Researcher: The target's only tryptophan sits on a helix at the binding site, among hydrophobic and charged side chains. The protein is NADH dehydrogenase subunit E from Alphaproteobacteria, and the binder is a nanobody.

Target sequence: MRFIVIAITGLSLMAAPAMAKPPLREVAVIDDALLDLGIADRIRKTCPTISARMLKAVSYVWDLKAQARALGYSEAEIEAYVDSEAEKDRMRARGRAFFKAKGVDTSDPQSYCALGRAEIQKSSRIGSLLKAK

Starting nanobody: QLQLVESGGGLVQAGGSLRLSCTASGFSYTMGWFRQGPGKEREFVASIGLFGNRTYYADSVKGRFTISRDNAKNTLYLQMNSLKSEDTAVYYCAARSFPSSGYSYRESAYDYWGKGTRVTVSS

Predicted starting complex, target first:
């Protein structure tokens, strides 16, 4: 009978893929919430008759951070997700797709105003970050 | 509504150091430093994300300047080392309170601006 030293190191290291968290851009509840924030930002910057609810927007991002922390993401992972240029480019592309799907004419600021007022009227998540002037 | 007050500017010899501070009257998402030299357009210097882990620098200051923030004090810092005459400028603190994506090197990403603090680098 032979008791060989157990090679623990190789087996433990090879289990990583089943335990890995997906990147935050693949966590729909977070990524969709961040998209809605970016849509509200574009509307308030483009439409002169709609303003942002700044305190609500700050609370909104703190709630997103808390949710990502509860899902096990570090502050560094969250900051890389919200601040990297690659993620910003991707989020802008998602925003363009949303505006196109809503029939927004990007050359006409009034089409952003119409969308913003509709979102406010139906009390959507986007609309909750905005108010009419 | 958000107020930004810069301090720490002054006269310094080439090769010297200065530390700029910017105190914000409230919470801020992305913060940055911009500068305007004599006869020049205002240009990006550095920016820092909400949590302090992601920083960006203009090529002209990379390796010499360090941006940092203290969220408990709502204060932004710029440590400027190895100063050169071309660093002479009015330095502006900028803040974005709306937490959304935008390129931090663009002025349009920022909602609030300080009045600036003058830095003069003598030879």
């Amino acid at each position: 009978m032979r008791f060989i030293v157990i090679a623990i190191t190789g087996l433990s290291l090879m289990a990583a893929p089943a335990m890995a968290k997906p990147p935050l851009r693949e966590v729909a509840v977070i990524d969709d919430a961040l998209l809605d924030l970016g849509i509200a930002d574009r509307i308030r910057k483009t439409c002169p008759t709609i303003s942002a609810r700044m305190l609500k927007a700050v609370s909104y991002v703190w709630d997103l951070k808390a949710q990502a922390r509860a899902l096990g993401y570090s502050e560094a992972e969250i900051e890389a997700y919200v601040d990297s240029e690659a993620e910003k480019d991707r989020m802008r592309a998602r925003g363009r797709a949303f505006f196109k799907a809503k029939g927004v004419d990007t050359s006409d600021p009034q089409s952003y105003c119409a969308l913003g007022r509709a979102e406010i009227q139906k009390s959507s998540r986007i609309g909750s970050l905005l108010k009419a002037k | 509504q958000l107020q930004l007050v810069e301090s720490g500017g002054g006269l310094v010899q080439a090769g010297g150091s200065l530390r700029l501070s910017c105190t914000a009257s409230g919470f801020s998402y992305t913060m940055g430093w911009f500068r305007q030299g004599p006869g020049k357009e205002r240009e990006f210097v550095a920016s820092i994300g909400l949590f302090g882990n992601r920083t960006y620098y203009a090529d002209s200051v990379k390796g010499r300047f360090t941006i940092s923030r203290d969220n408990a004090k709502n204060t932004l810092y710029l440590q400027m080392n190895s100063l050169k005459s071309e660093d002479t400028a009015v330095y502006y603190c900028a803040a974005r309170s709306f937490p959304s994506s935008g390129y931090s090197y663009r002025e349009s990403a920022y909602d609030y601006w300080g009045k600036g603090t003058r830095v003069t680098v003598s030879s």

Modeller: All structures and binding effects here are predicted by computation rather than measured in a laboratory. Numbering runs sequentially along each chain, with no antibody scheme.

Researcher: How does the first candidate fare, with binder Phe27 to Val and Ser104 to Glu?

Modeller: It ranks lower than the start, which remains the working design. Phe27 rests against target Val58, while Ser104 only grazes target Lys88. The candidate has no reliable pose, so lost hydrophobic packing is just a possibility, and neither edit can be blamed alone.

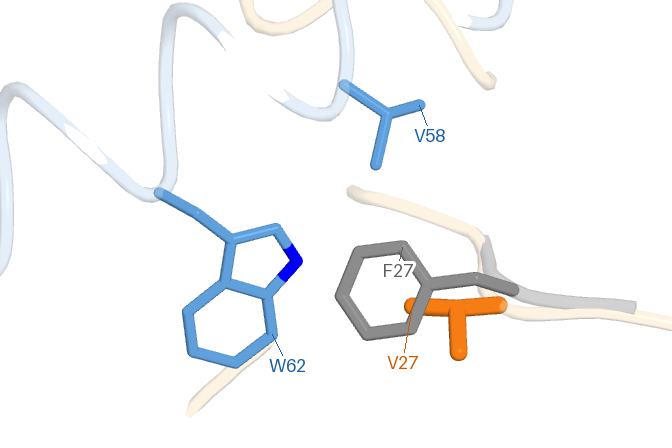
Binder Phe27 to Val, overlaid on the earlier pose near target Val58 and Trp62, with the old side chain gray, the new one orange and target residues blue. Dashes in these pictures mark polar contacts in a single prediction; the text counts only contacts that most of the models share.

Researcher: What about binder Asn53 to Gly with Tyr105 to Gly?

Modeller: The calculation disfavors the pair, so it is dropped. Asn53 hydrogen-bonds to target Glu79 through both backbone and side chain, and Tyr105 brushes target Glu85. Glycines remove those side chains and may loosen the loops, but no dependable pose emerges to confirm that.

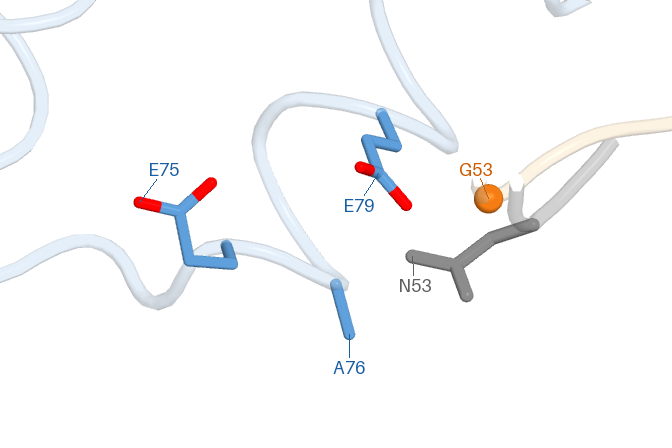
Binder Asn53 to Gly, with target Glu75, Ala76 and Glu79.

Researcher: And Gly52 to Ala with Ser101 to Arg in the binder?

Modeller: The ranking is essentially unchanged, and the working design stays. Ser101 touches target Lys88; arginine also reaches target Leu34 and Val82 and hydrogen-bonds to the target backbone at Tyr81 and Val82. However, binder positions 52, 53 and 54 each lose a hydrogen bond to target Glu79. Gains and losses may cancel.

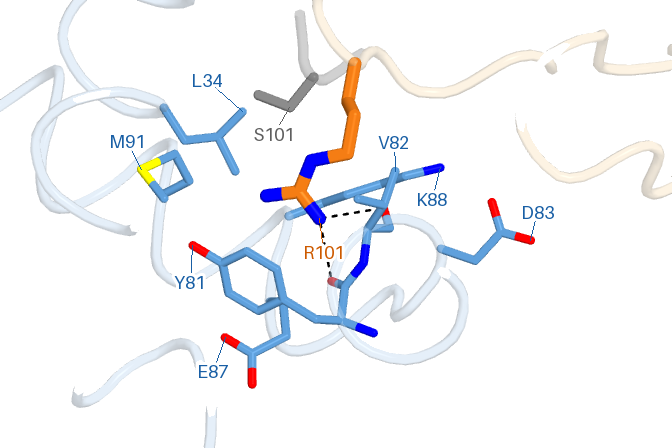
Binder Ser101 to Arg, with target residues including Leu34, Tyr81, Val82 and Lys88.

Researcher: What does binder Ser97 to Val do?

Modeller: It is predicted to boost binding greatly and enters the working design. Serine hardly reaches target Met54 and Val58, whereas valine nestles against both and neighboring Ala57. A nonpolar side chain probably suits this hydrophobic helix face better than a hydroxyl. Elsewhere, binder Arg96 loses its salt bridge to target Asp41 but escapes the like charges of target Arg44 and Lys45.

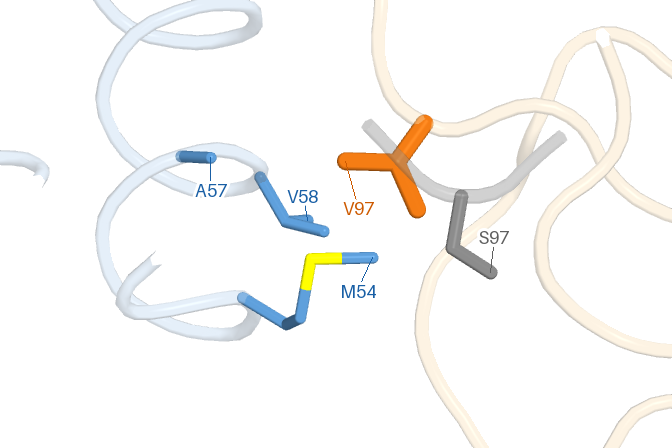
Binder Ser97 to Val, with target Met54, Ala57 and Val58.

Researcher: How about binder Ser28 to Lys plus Ser101 to Gly?

Modeller: That candidate ranks higher, and both edits carry forward. Lys28 keeps a backbone hydrogen bond to target Trp62 and adds packing against that residue and target Val58, plausibly through its long hydrocarbon stem. Gly101 gives up the hydrogen bond that serine now makes to target Asp41, while binder Pro99 and Ser100 gain bonds to target Lys88 and Gly38, respectively. Either edit could be responsible.

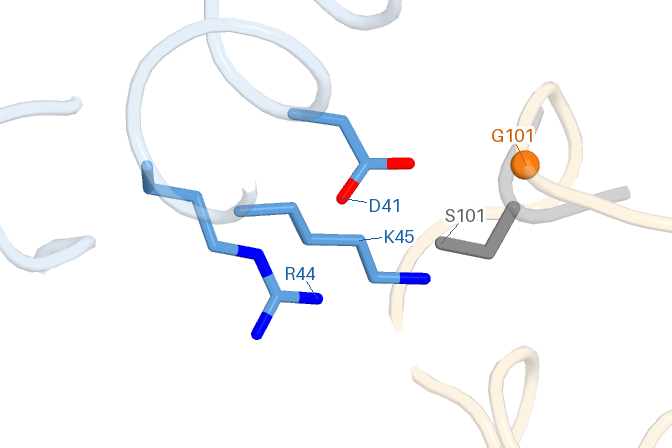
Binder Ser101 to Gly, with target Asp41, Arg44 and Lys45.

Researcher: Suppose the binder takes Val97 to Thr and Phe98 to Thr?

Modeller: Predicted binding diminishes sharply, so neither is kept. Val97 covers target Met54, Ala57 and Val58, and Phe98 lies among target Leu37, Asp41, Arg44, Ala52, Met54 and Ala57. Adding hydroxyls and removing the ring probably spoils this packing, though the candidate cannot be placed with confidence.

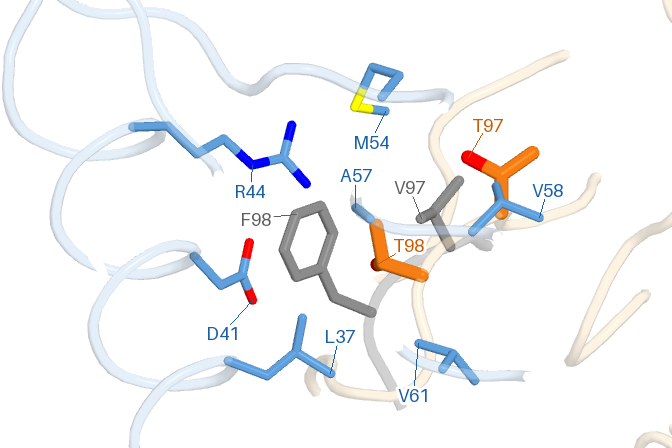
Binder Val97 to Thr and Phe98 to Thr, overlaid on the earlier pose with target residues including Leu37, Met54, Ala57 and Val58.

Researcher: What happens with binder Gly49 to Ser?

Modeller: It ranks about level, leaving the working design as it is. Glycine barely meets target Glu79 and Asp83, while serine touches Glu79 and hydrogen-bonds to it. Binder Arg54 loses its backbone bond to that same glutamate, so this may be an even exchange.

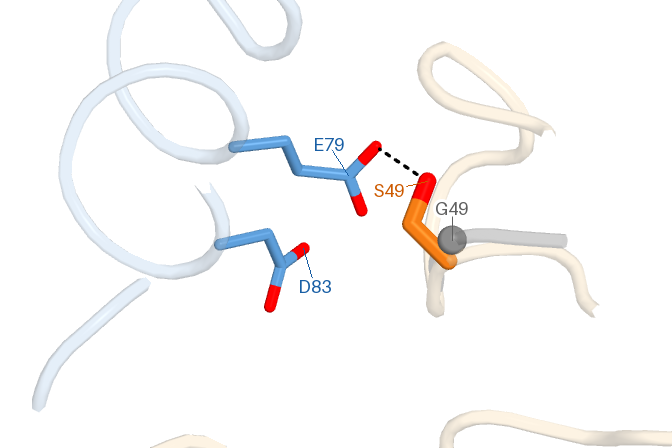
Binder Gly49 to Ser, with target Glu79 and Asp83.

Researcher: And binder Tyr29 to Gly together with Gly49 to Ser?

Modeller: This combination is favored by the calculation and becomes the working design. Ser49 again bonds to target Glu79. Position 29 gives up packing against target Val58 and merely skims target Lys65, but binder Lys28 gains a backbone bond to Lys65, and binder Leu2 meets target Leu55. Since Ser49 alone is neutral, removing the tyrosine appears to make the difference, at least alongside Ser49, perhaps by letting the loop resettle.

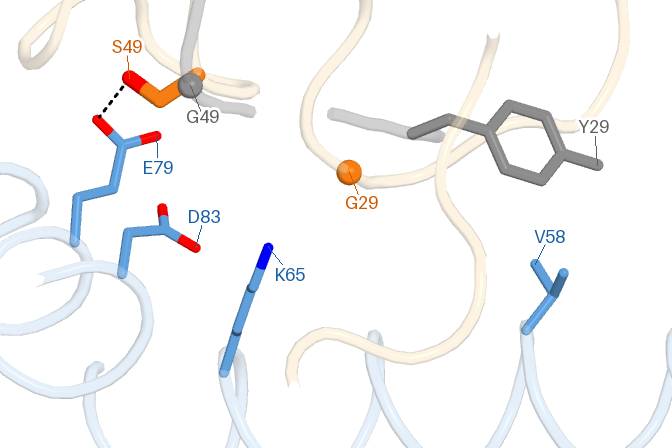
Binder Tyr29 to Gly and Gly49 to Ser, with target Val58, Lys65, Glu79 and Asp83.

Researcher: What follows from binder Ser49 to Asp?

Modeller: It ranks far lower, and serine stays. The hydrogen bond to target Glu79 gives way to a negative charge beside target Glu79 and Asp83, making repulsion the likely cause. Binder Asn53 also loses its backbone bond to Glu79.

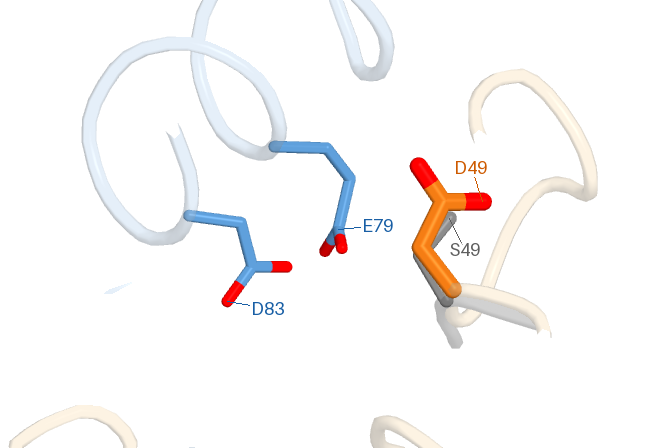
Binder Ser49 to Asp, with target Glu79 and Asp83.

Researcher: Then what of binder Ser49 to Arg with Asn53 to His?

Modeller: Together they are predicted to diminish binding and are set aside. Arg49 forms a salt bridge with target Asp83, and His53 hydrogen-bonds to target Glu75. Yet both positions lose their side-chain hydrogen bonds to target Glu79, and binder Leu50 leaves target Trp62. The larger residues may disturb the fit despite the complementary charge.

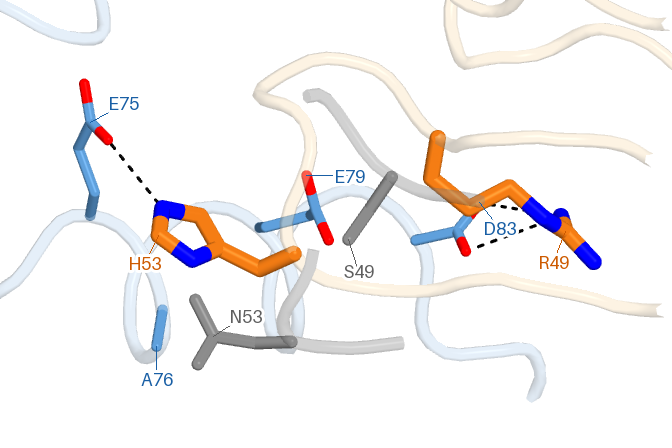
Binder Ser49 to Arg and Asn53 to His, with target Glu75, Ala76, Glu79 and Asp83.

Researcher: Where does binder Leu50 to Lys rank?

Modeller: Much lower, so leucine remains. It leans on target Trp62 while its backbone bonds to target Glu79. Lysine loses both interactions and simply touches Glu79, and binder Ser49 loses its hold on that glutamate. Hydrophobic contact with the tryptophan may help position this whole stretch.

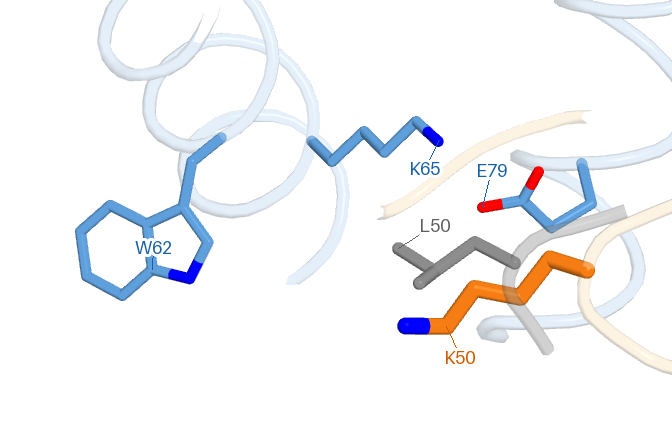
Binder Leu50 to Lys, with target Trp62, Lys65 and Glu79.

Researcher: And binder Phe51 to Asn?

Modeller: The calculation strongly disfavors it, and it is discarded. Phenylalanine lies against target Glu75 and Glu79. Asparagine keeps the backbone bond to Glu79 and adds a side-chain one, but loses Glu75, while binder Lys28 slips from target Val58 and Lys65. The ring's broad surface seems worth more than the extra hydrogen bond.

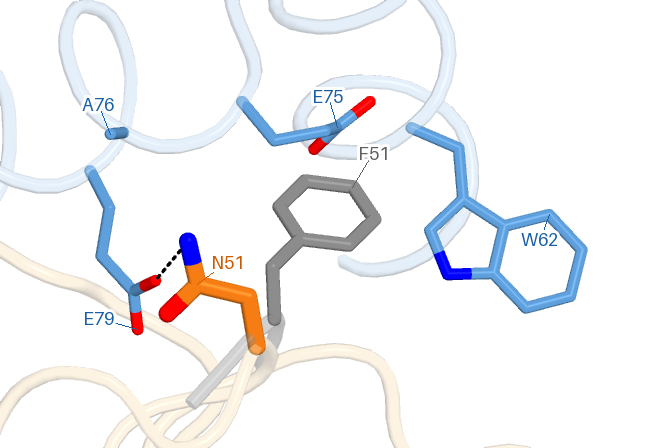
Binder Phe51 to Asn, with target Trp62, Glu75, Ala76 and Glu79.

Researcher: How do binder Phe51 to His and Val97 to Ile compare with the working design?

Modeller: They rank lower and are not adopted. His51 retains phenylalanine's contacts and adds a hydrogen bond to target Glu75. Ile97 meets target Met54, Ala57 and Val58, just as valine does. The contacts do not explain this decline.

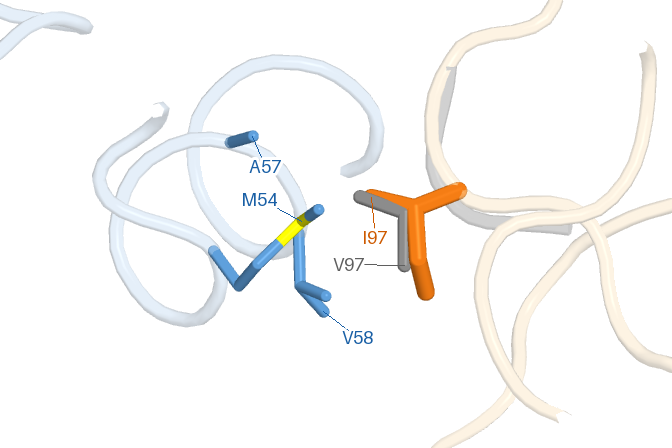
Binder Val97 to Ile, with target Met54, Ala57 and Val58.

Researcher: What about binder Leu50 to Ile with Ser100 to Arg?

Modeller: Binding is predicted to diminish greatly, so the working design stands. Ile50 touches target Lys65 in place of Trp62 and loses its backbone bond to target Glu79. Arg100 trades the hydrogen bond to target Asp41 for contacts with target Leu34, Met91 and the Tyr81 backbone. Either set of losses could matter.

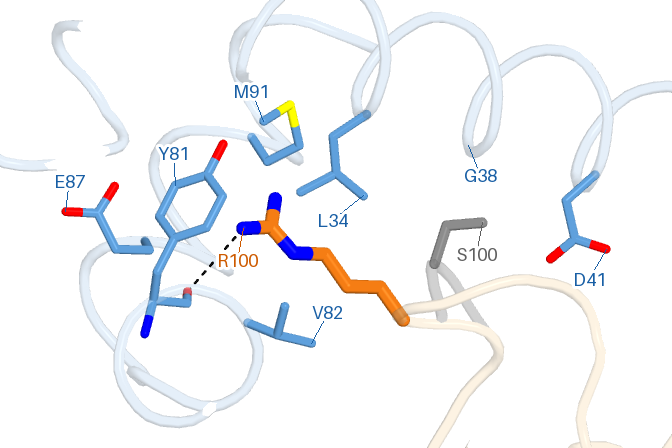
Binder Ser100 to Arg, with target residues including Leu34, Asp41, Tyr81 and Met91.

Researcher: And binder Thr30 to Ser with Ser100 to Ala?

Modeller: The calculation disfavors this candidate, and it is not retained. Position 30 only grazes target Asp83 either way. Ala100 touches target Leu34 but lacks the hydroxyl that bonds to target Asp41. That loss is a plausible cause, although the edits are not separated.

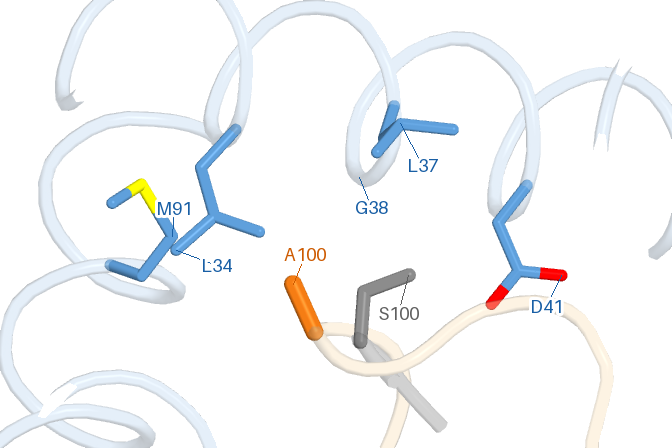
Binder Ser100 to Ala, with target residues including Leu34, Leu37 and Asp41.

Researcher: Which design comes out best overall?

Modeller: The one carrying Ser28 to Lys, Tyr29 to Gly, Gly49 to Ser, Ser97 to Val and Ser101 to Gly. It ranks far higher than the start, and its interface is predicted with confidence.

Its sequence: QLQLVESGGGLVQAGGSLRLSCTASGFKGTMGWFRQGPGKEREFVASISLFGNRTYYADSVKGRFTISRDNAKNTLYLQMNSLKSEDTAVYYCAARVFPSGGYSYRESAYDYWGKGTRVTVSS

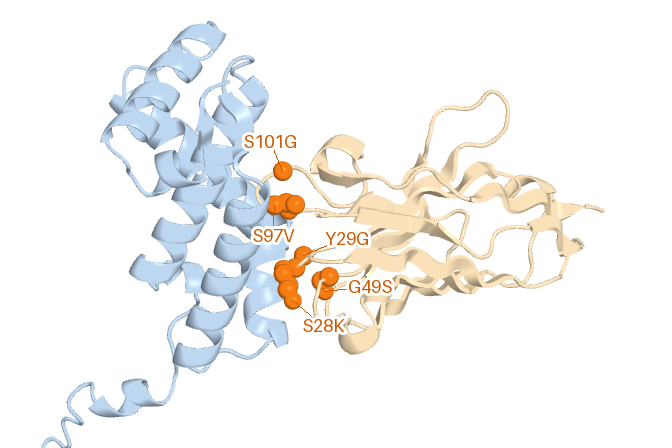
The final complex, with the target pale blue, the binder pale orange and side chains that differ from the start as orange spheres.

Researcher: So what does this target want from a binder?

Modeller: The predictions favor nonpolar cover for target Leu37, Met54, Ala57 and Val58, supplied by a compact valine at binder position 97 and an aromatic ring at 98. They also favor binder Leu50 and Lys28 against target Trp62, with glycine at binder position 29.

Around target Glu79, they favor backbone hydrogen bonds, phenylalanine at binder position 51 and modest, neutral side chains such as Ser49 and Asn53. A small hydroxyl at binder position 100 appears to suit target Asp41.

They argue against a negative charge at binder position 49, polar replacements at 50, 51 or the 97–98 pair, and larger side chains that gain contacts by displacing existing ones.